The target is a bacterial GAF domain-containing protein.

Target sequence: MTPEAIIEDRRFQETLDKIRKEEGYDFAAIAFYESNKPSSPIKWHYVSGNKNNRFKLIILRKGRGLAGTVMKTGKRMVIANVGLALGPEEKIDYPILLSESLTAVLAVPLWYKNQVYGVLLFGQRDGRPLPKIFDNDDIQRKFGIFNDDK

Starting minibinder sequence: MKRELLEELRRYLEGASEEEYIAFLRRQADFEPTDEDADEDLGAFMALVDAALAGEPISYELLKRRGYRALEQ

Predicted starting complex, target first:
């Protein structure tokens, strides 16, 4: 069974919208692997608070950029100030930051059966700070299907 | 839509002044992609364009270089 077979579009979108608003983020998104192949690309499947639909053009690779690094390591990442942390050439590896004008981000792994299948991204614009960071298990419980395991 | 975008991009990269190229990029603010349009180089390029249009200090040379990369498909 693939991760795609257990995902319900409406539930993910509704939960994403709710968390974004409740936690005070300007933007939120979820990326998944496109297949179960070792070299599978990663795409953004759900967005909330987006300024445009450019996310549909974006393909990410495991180990590349914020989402790809989180997918590889299984550890959350934080960029408190994008403008200070990344130069223009480095931002190319993070196209969602560019297309959505994000100035701060939190990227959190989503686990299923001891594997990272997705990344949940939260972002702020205009220099707004990241709100309180919550525990991965709390995030996964809200989505239901990523509460697989200990 | 992706094909038409790439055809115009080539024309503007090959023959347009900086001012004409920037005007072309502004018109791409209305480009509505589908899931079938997904492309790593085009996606990165259009995100860079969006940042430049939003006022980020993106150089013309970086926009050109990445525009050419998007054409290499």
């Amino acid at each position: 069974m693939t991760p795609e077979a257990i995902i319900e579009d409406r539930r993910f979108q509704e939960t994403l919208d709710k968390i974004r608003k409740e936690e005070g983020y300007d933007f939120a998104a979820i990326a998944f692997y496109e297949s179960n192949k070792p070299s599978s690309p990663i795409k953004w499947h759900y967005v909330s608070g987006n300024k445009n639909n450019r996310f549909k053009l974006i393909i990410l690779r495991k180990g590349r950029g914020l989402a790809g690094t989180v997918m590889k390591t299984g550890k959350r990442m934080v960029i408190a100030n994008v403008g200070l942390a990344l130069g223009p050439e480095e931002k190319i590896d993070y196209p969602i930051l560019l297309s959505e004008s994000l100035t701060a981000v939190l990227a959190v792994p989503l686990w299923y059966k001891n594997q990272v299948y997705g990344v949940l991204l939260f972002g702020q614009r205009d220099g707004r700070p990241l709100p309180k960071i919550f525990d991965n298990d709390d995030i996964q419980r809200k989505f239901g299907i990523f509460n697989d395991d200990k | 839509m992706k094909r038409e975008l790439l055809e115009e991009l080539r024309r503007y990269l090959e023959g347009a002044s900086e001012e004409e190229y920037i005007a072309f990029l502004r018109r791409q603010a209305d480009f509505e992609p589908t899931d079938e349009d997904a492309d790593e180089d085009l996606g990165a390029f259009m995100a860079l364009v969006d940042a430049a249009l939003a006022g980020e200090p993106i150089s013309y040379e970086l926009l050109k270089r990445r525009g050419y990369r998007a054409l290499e498909q």

Every structure and every judgment about binding here comes from computation, with no experimental measurement behind it.

The first round, E40A/A44P, underperforms the starting design in silico. Binder Glu40 forms a salt bridge with target Arg61, which alanine cannot replace. Binder Ala44 only grazes target Ile92 and Pro95, and proline there makes no lasting contact. Either the lost charge pair or a proline straining the binder's third helix could be responsible. The starting design remains the template, the best design so far.

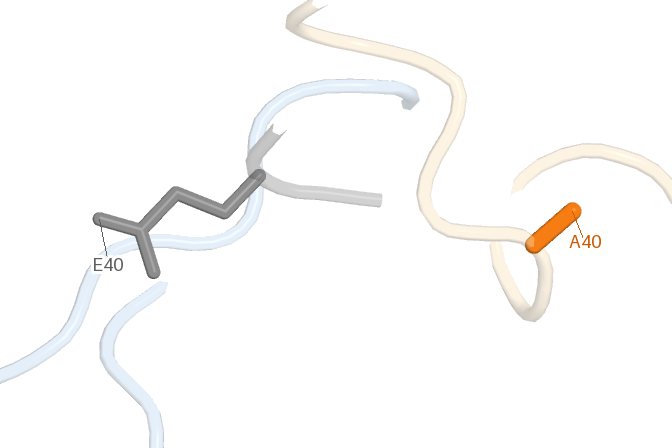
E40A, with no target residue near enough to draw; close-ups show old side chains in gray, new ones in orange and target residues in blue. The close-ups each come from a single predicted structure, whose polar contacts are dashed; a bond that most other predictions lack is treated as absent in the text.

The single swap E56S is computed to be strongly unfavorable. Glu56 reaches from a binder loop to pair with target Lys91, and with serine there the binder has no reliable predicted placement. Serine is short and neutral, so losing that salt bridge is a reasonable explanation. The template keeps Glu56.

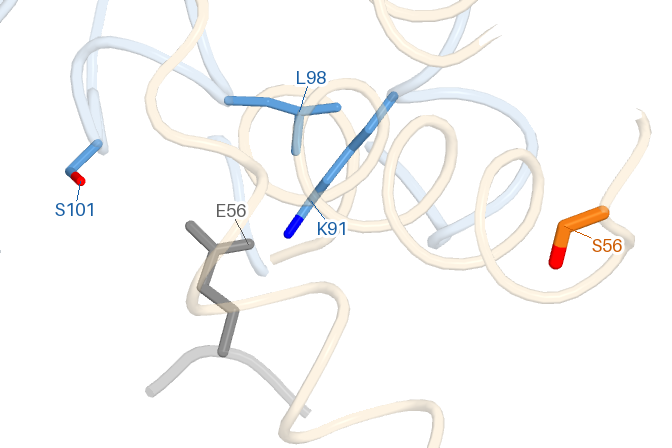
E56S overlaid on the earlier pose, beside target Lys91, Leu98 and Ser101.

F31W/L48I underperforms by a wide margin in silico and is dropped. Binder Phe31 rests against target Leu57 and hydrogen-bonds through its backbone to target Arg54, while binder Leu48 lightly brushes target Ile92 and Leu98. The variant cannot be placed with confidence. Tryptophan adds bulk and isoleucine branches close to the helix backbone, so either could spoil the fit.

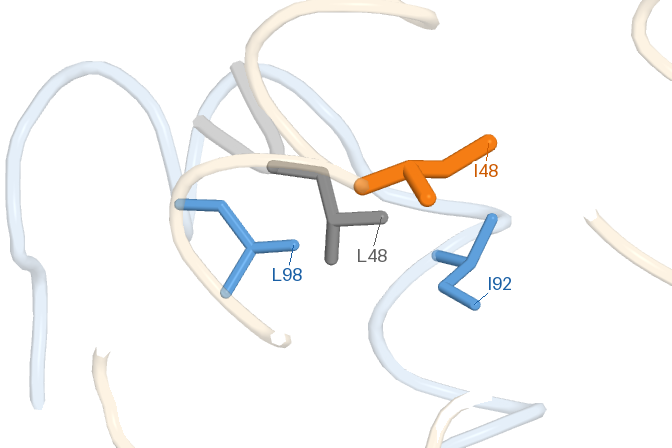
L48I beside target Ile92 and Leu98.

D35E/M46F outperforms the template in silico. Binder Met46 lies against target Leu57, whereas Phe46 covers both Leu57 and Arg54. An aromatic ring offers a broad, rigid face to a leucine and to the long side chain of an arginine. Binder residue 35 only skims target Lys56 before and after. The ring is thus the likelier contributor, though the swaps are not tested separately, and both enter the template.

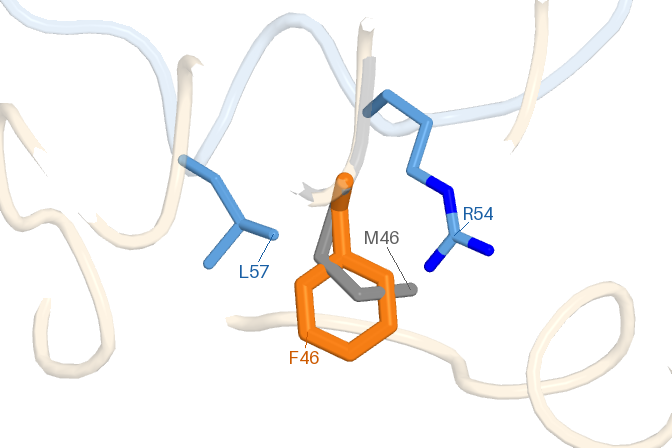
M46F with target Arg54 and Leu57.

The next round, R3K/Y68R, is computed to be favorable. These positions, in the binder's first and fourth helices, make no consistent contact with the target before or after. Elsewhere, the backbone of binder Phe31 recovers its hydrogen bond to target Arg54, and binder Pro33 loses touch with target Asn53. The contacts do not clearly explain the gain. Both swaps are carried forward.

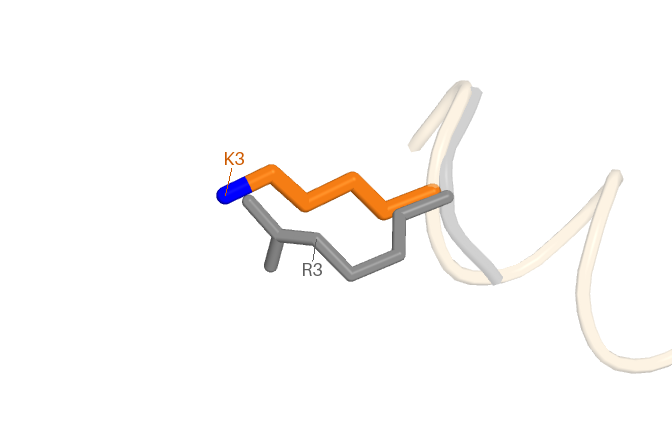
R3K, with no target residue close enough to show.

With R65K, the design performs about level with the template in silico. Arg65, in the binder's fourth helix, has a salt bridge to target Glu89; lysine keeps the charge but finds no regular partner. That bridge therefore seems to contribute little, perhaps because water competes well for exposed charges. The template retains Arg65.

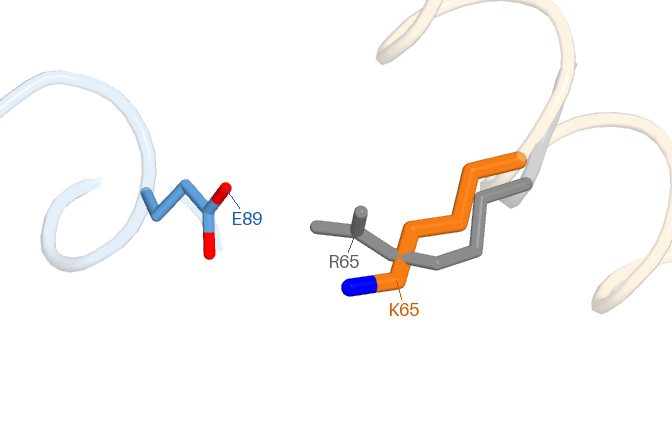
R65K near target Glu89.

E40L/D50N is computed to be highly unfavorable and is set aside. It removes two acids from the binder's third helix, and with them the salt bridges from Glu40 to target Arg61 and from Asp50 to target Arg54. Leu40 hardly reaches Arg61, and Asn50 sits against target Pro95 instead. The binder shifts, losing the backbone hydrogen bond between its Asp39 and target Leu57. One or both acids probably help align it on this positively charged surface.

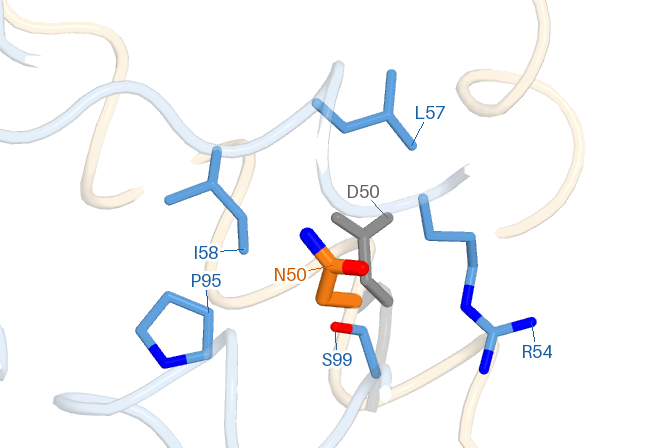
D50N, with the old binder overlaid on the new pose, among target Arg54, Leu57, Ile58, Pro95 and Ser99.

In silico, A38L/F46W greatly underperforms, leaving the template unchanged. Ala38, in a binder loop, nestles against target Leu57 and Ile59, and binder Phe46 also meets Leu57. Enlarging both yields no trustworthy model of the complex. The new side chains are still hydrophobic, so crowding at one or both positions is a plausible cause.

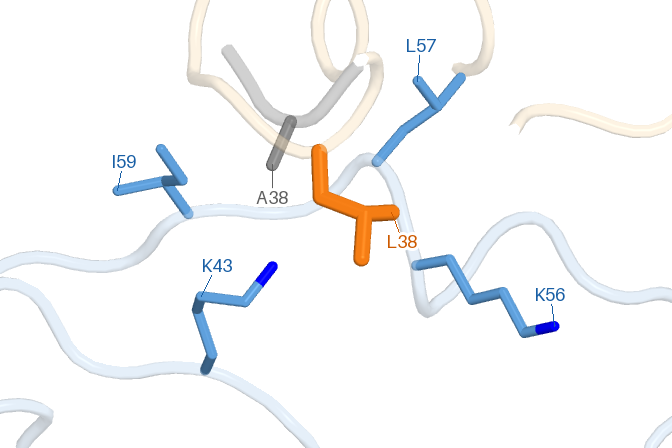
A38L overlaid on the earlier pose, with target Lys43, Lys56, Leu57 and Ile59.

For A44V/R66L, the computed result is strongly unfavorable. Binder Val44 presses on target Ile92 and Pro95, which alanine only brushed, and binder Leu66 keeps the arginine's contact with Ile92. These contacts do not account for the drop. Valine's modest helix preference or the loss of a positive charge near target Glu89 might matter. Neither swap is kept.

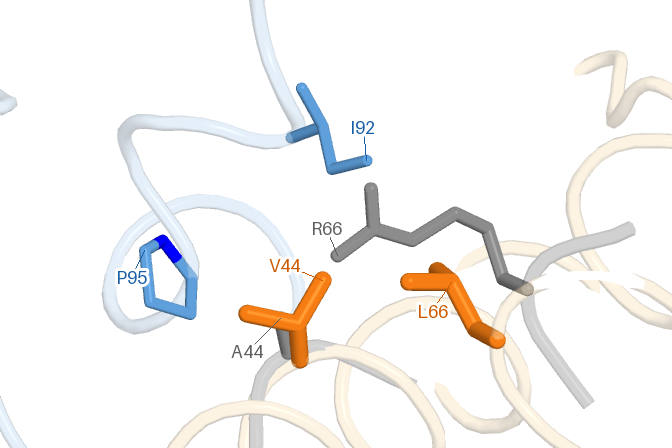
A44V/R66L beside target Ile92 and Pro95.

F31V/F46R underperforms severely in silico and is discarded. Both binder phenylalanines touch target Leu57 in the template, and the variant has no dependable bound position. Arginine at 46 would put a positive charge beside target Arg54 and a polar group against Leu57, a likely mismatch, although this round alone cannot separate the two swaps.

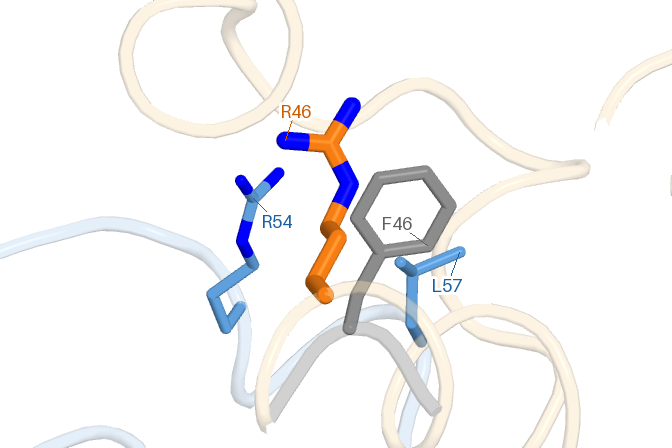
F46R overlaid on the earlier pose, next to target Arg54 and Leu57.

The pair G43L/R66Y is computed to be unfavorable. Both new binder side chains add contacts: Leu43 lies on target Ile58 and Pro95, and Tyr66 hydrogen-bonds to the backbone of target Pro88 and Glu89 while staying against Ile92. However, binder Asp39 loses its backbone bond to target Leu57, and the bonds to target Arg54 move from binder Gln28 and Phe31 to Ala29. The local gains may come at the expense of the wider fit, and the template stands.

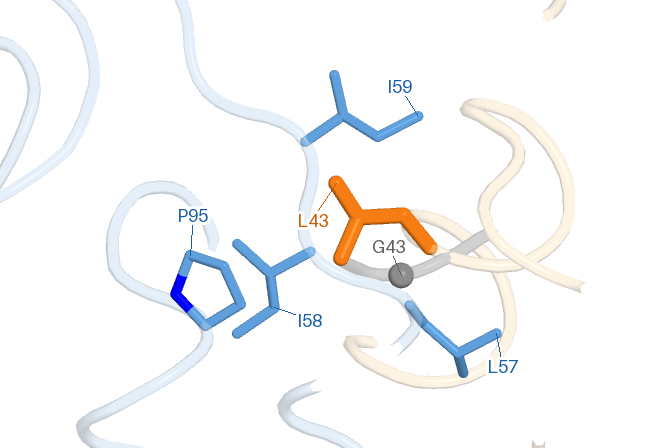
G43L among target Leu57, Ile58, Ile59 and Pro95.

On its own, F31V outperforms the template by a large margin in silico and is adopted. Binder Val31 gives up the contact with target Leu57 and only grazes Arg54. Around it, binder Ala29 takes over backbone hydrogen bonding to Arg54 from residues 28 and 31, and binder Glu32 and Pro33 settle against target Asn53. The smaller side chain may let this loop seat better. The result also points to F46R as the damaging partner in F31V/F46R.

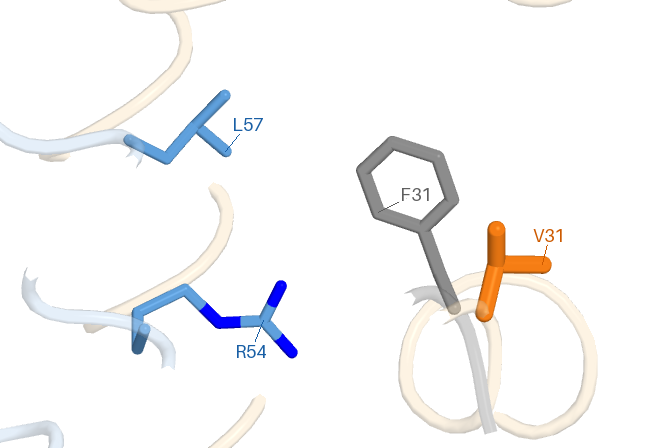
F31V with target Arg54 and Leu57.

A38E/E40D is computed to be very unfavorable and goes no further. In the current template, binder Glu40 lies along target Ile59 and pairs with both Arg61 and Arg64. Aspartate keeps the charge but has less reach, while glutamate at binder position 38 brings a charge to the nonpolar target residues Leu57 and Ile59. Either could explain why no convincing complex emerges.

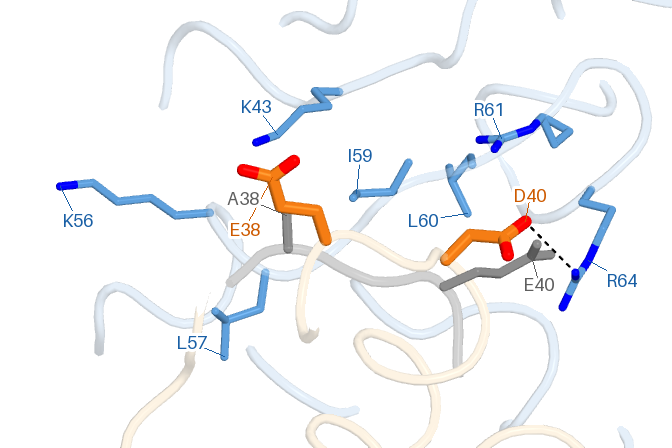
A38E/E40D with nearby target residues, including Leu57, Ile59, Arg61 and Arg64.

The variant F46L/A47S underperforms in silico, so the template holds. Binder Leu46 still meets target Arg54 but no longer Leu57, which also loses its contact with binder Leu42. Binder Ser47 touches target Pro95 and Ser99 just as alanine did. Poorer coverage of Leu57 is a plausible cause, though serine's polarity and weaker helix preference may contribute.

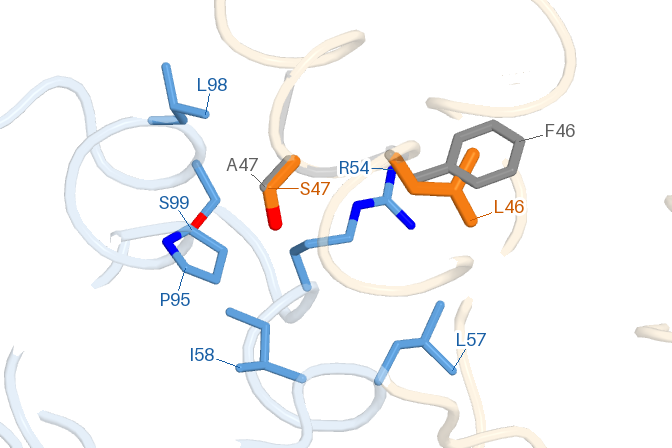
F46L/A47S with target Arg54, Leu57, Ile58, Pro95, Leu98 and Ser99.

Computation rates D50S as strongly unfavorable. Binder Asp50 lies against target Arg54 and Ser99 and forms a salt bridge with the arginine; serine makes only glancing contact with these and with target Asn52. Because this swap comes alone, it is good evidence that the predictions depend on Asp50, probably through its charge. The aspartate stays.

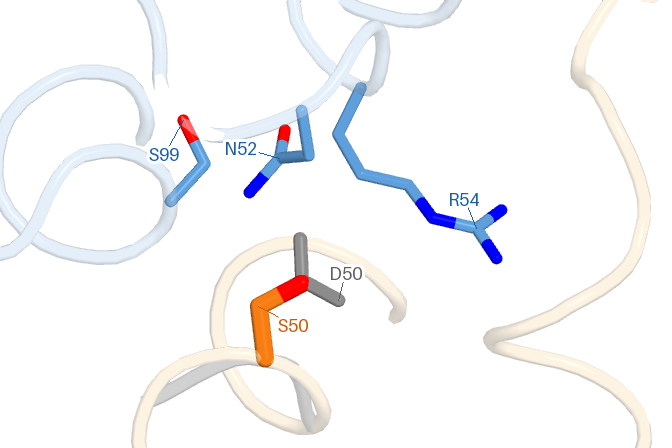
D50S near target Asn52, Arg54 and Ser99.

A44Y/A47Y heavily underperforms the template in silico and is not retained. Both alanines face target Pro95 from the binder's third helix, with Ala47 also against target Ser99. With tyrosines, the binder's placement becomes uncertain. Closely approaching helices often need small side chains between them, and there is probably no room for one or both rings.

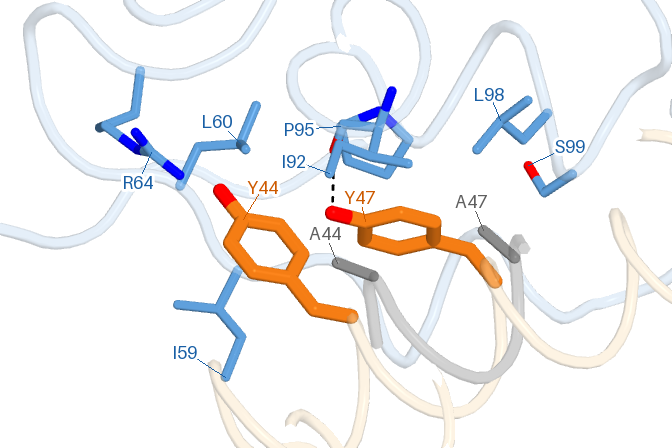
A44Y/A47Y with surrounding target residues, including Ile92, Pro95, Leu98 and Ser99.

A38I/A54T is computed to be sharply unfavorable. Binder Ile38 keeps contact with target Ile59 but leaves Leu57 for Pro41 and Lys43, while binder Thr54 comes to rest on target Leu98. The binder moves, and its Glu32 loses the hydrogen bond to target Asn53. Added bulk at 38 may drive the shift, but Thr54 cannot be excluded. Neither swap is adopted.

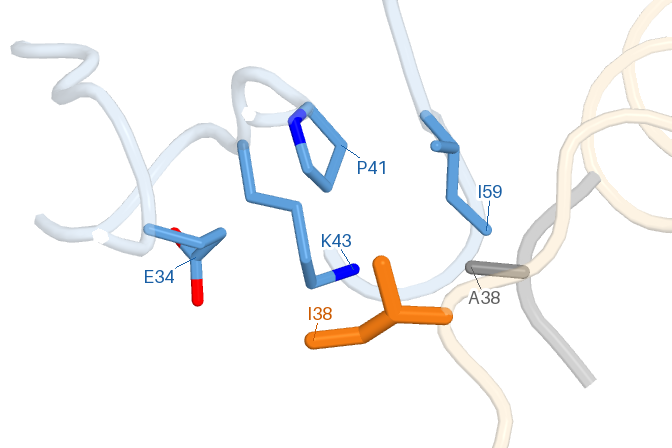
A38I, with the old binder overlaid on the new pose, near target Glu34, Pro41, Lys43 and Ile59.

The best design overall carries R3K/F31V/D35E/M46F/Y68R. It far outperforms the starting design in silico, and its interface is predicted with confidence.

Final sequence: MKKELLEELRRYLEGASEEEYIAFLRRQADVEPTEEDADEDLGAFFALVDAALAGEPISYELLKRRGRRALEQ

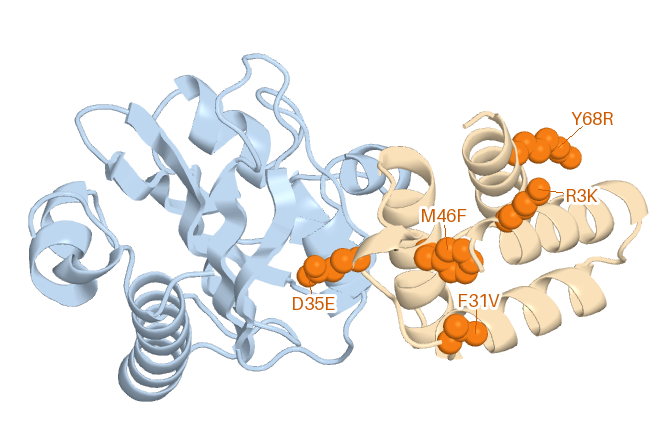
The final complex, with the target pale blue, the binder pale orange and side chains changed from the start as orange spheres.

Against this target, the predictions favor acidic side chains set around a compact hydrophobic contact. Binder Asp50 pairs with target Arg54, and binder Glu56 with target Lys91, each supported by a single swap. Binder Glu40 reaches target Arg61 and Arg64, although its support comes only from paired swaps. The bridge from binder Arg65 to target Glu89 appears dispensable.

Target Leu57 is the hydrophobic focus, covered by binder Phe46, Leu42 and Ala38 and held backbone to backbone by binder Asp39. The predictions prefer valine to phenylalanine at binder position 31, with neighboring Ala29, Glu32 and Pro33 engaging target Asn53 and Arg54. They also favor keeping binder positions 38, 43, 44 and 47 small: every variant enlarging one of them underperforms, though always with a second swap present. The changes to avoid are neutralizing the key acids, placing a positive charge at binder position 46, and adding side-chain contacts at the cost of the backbone pairing with target Leu57.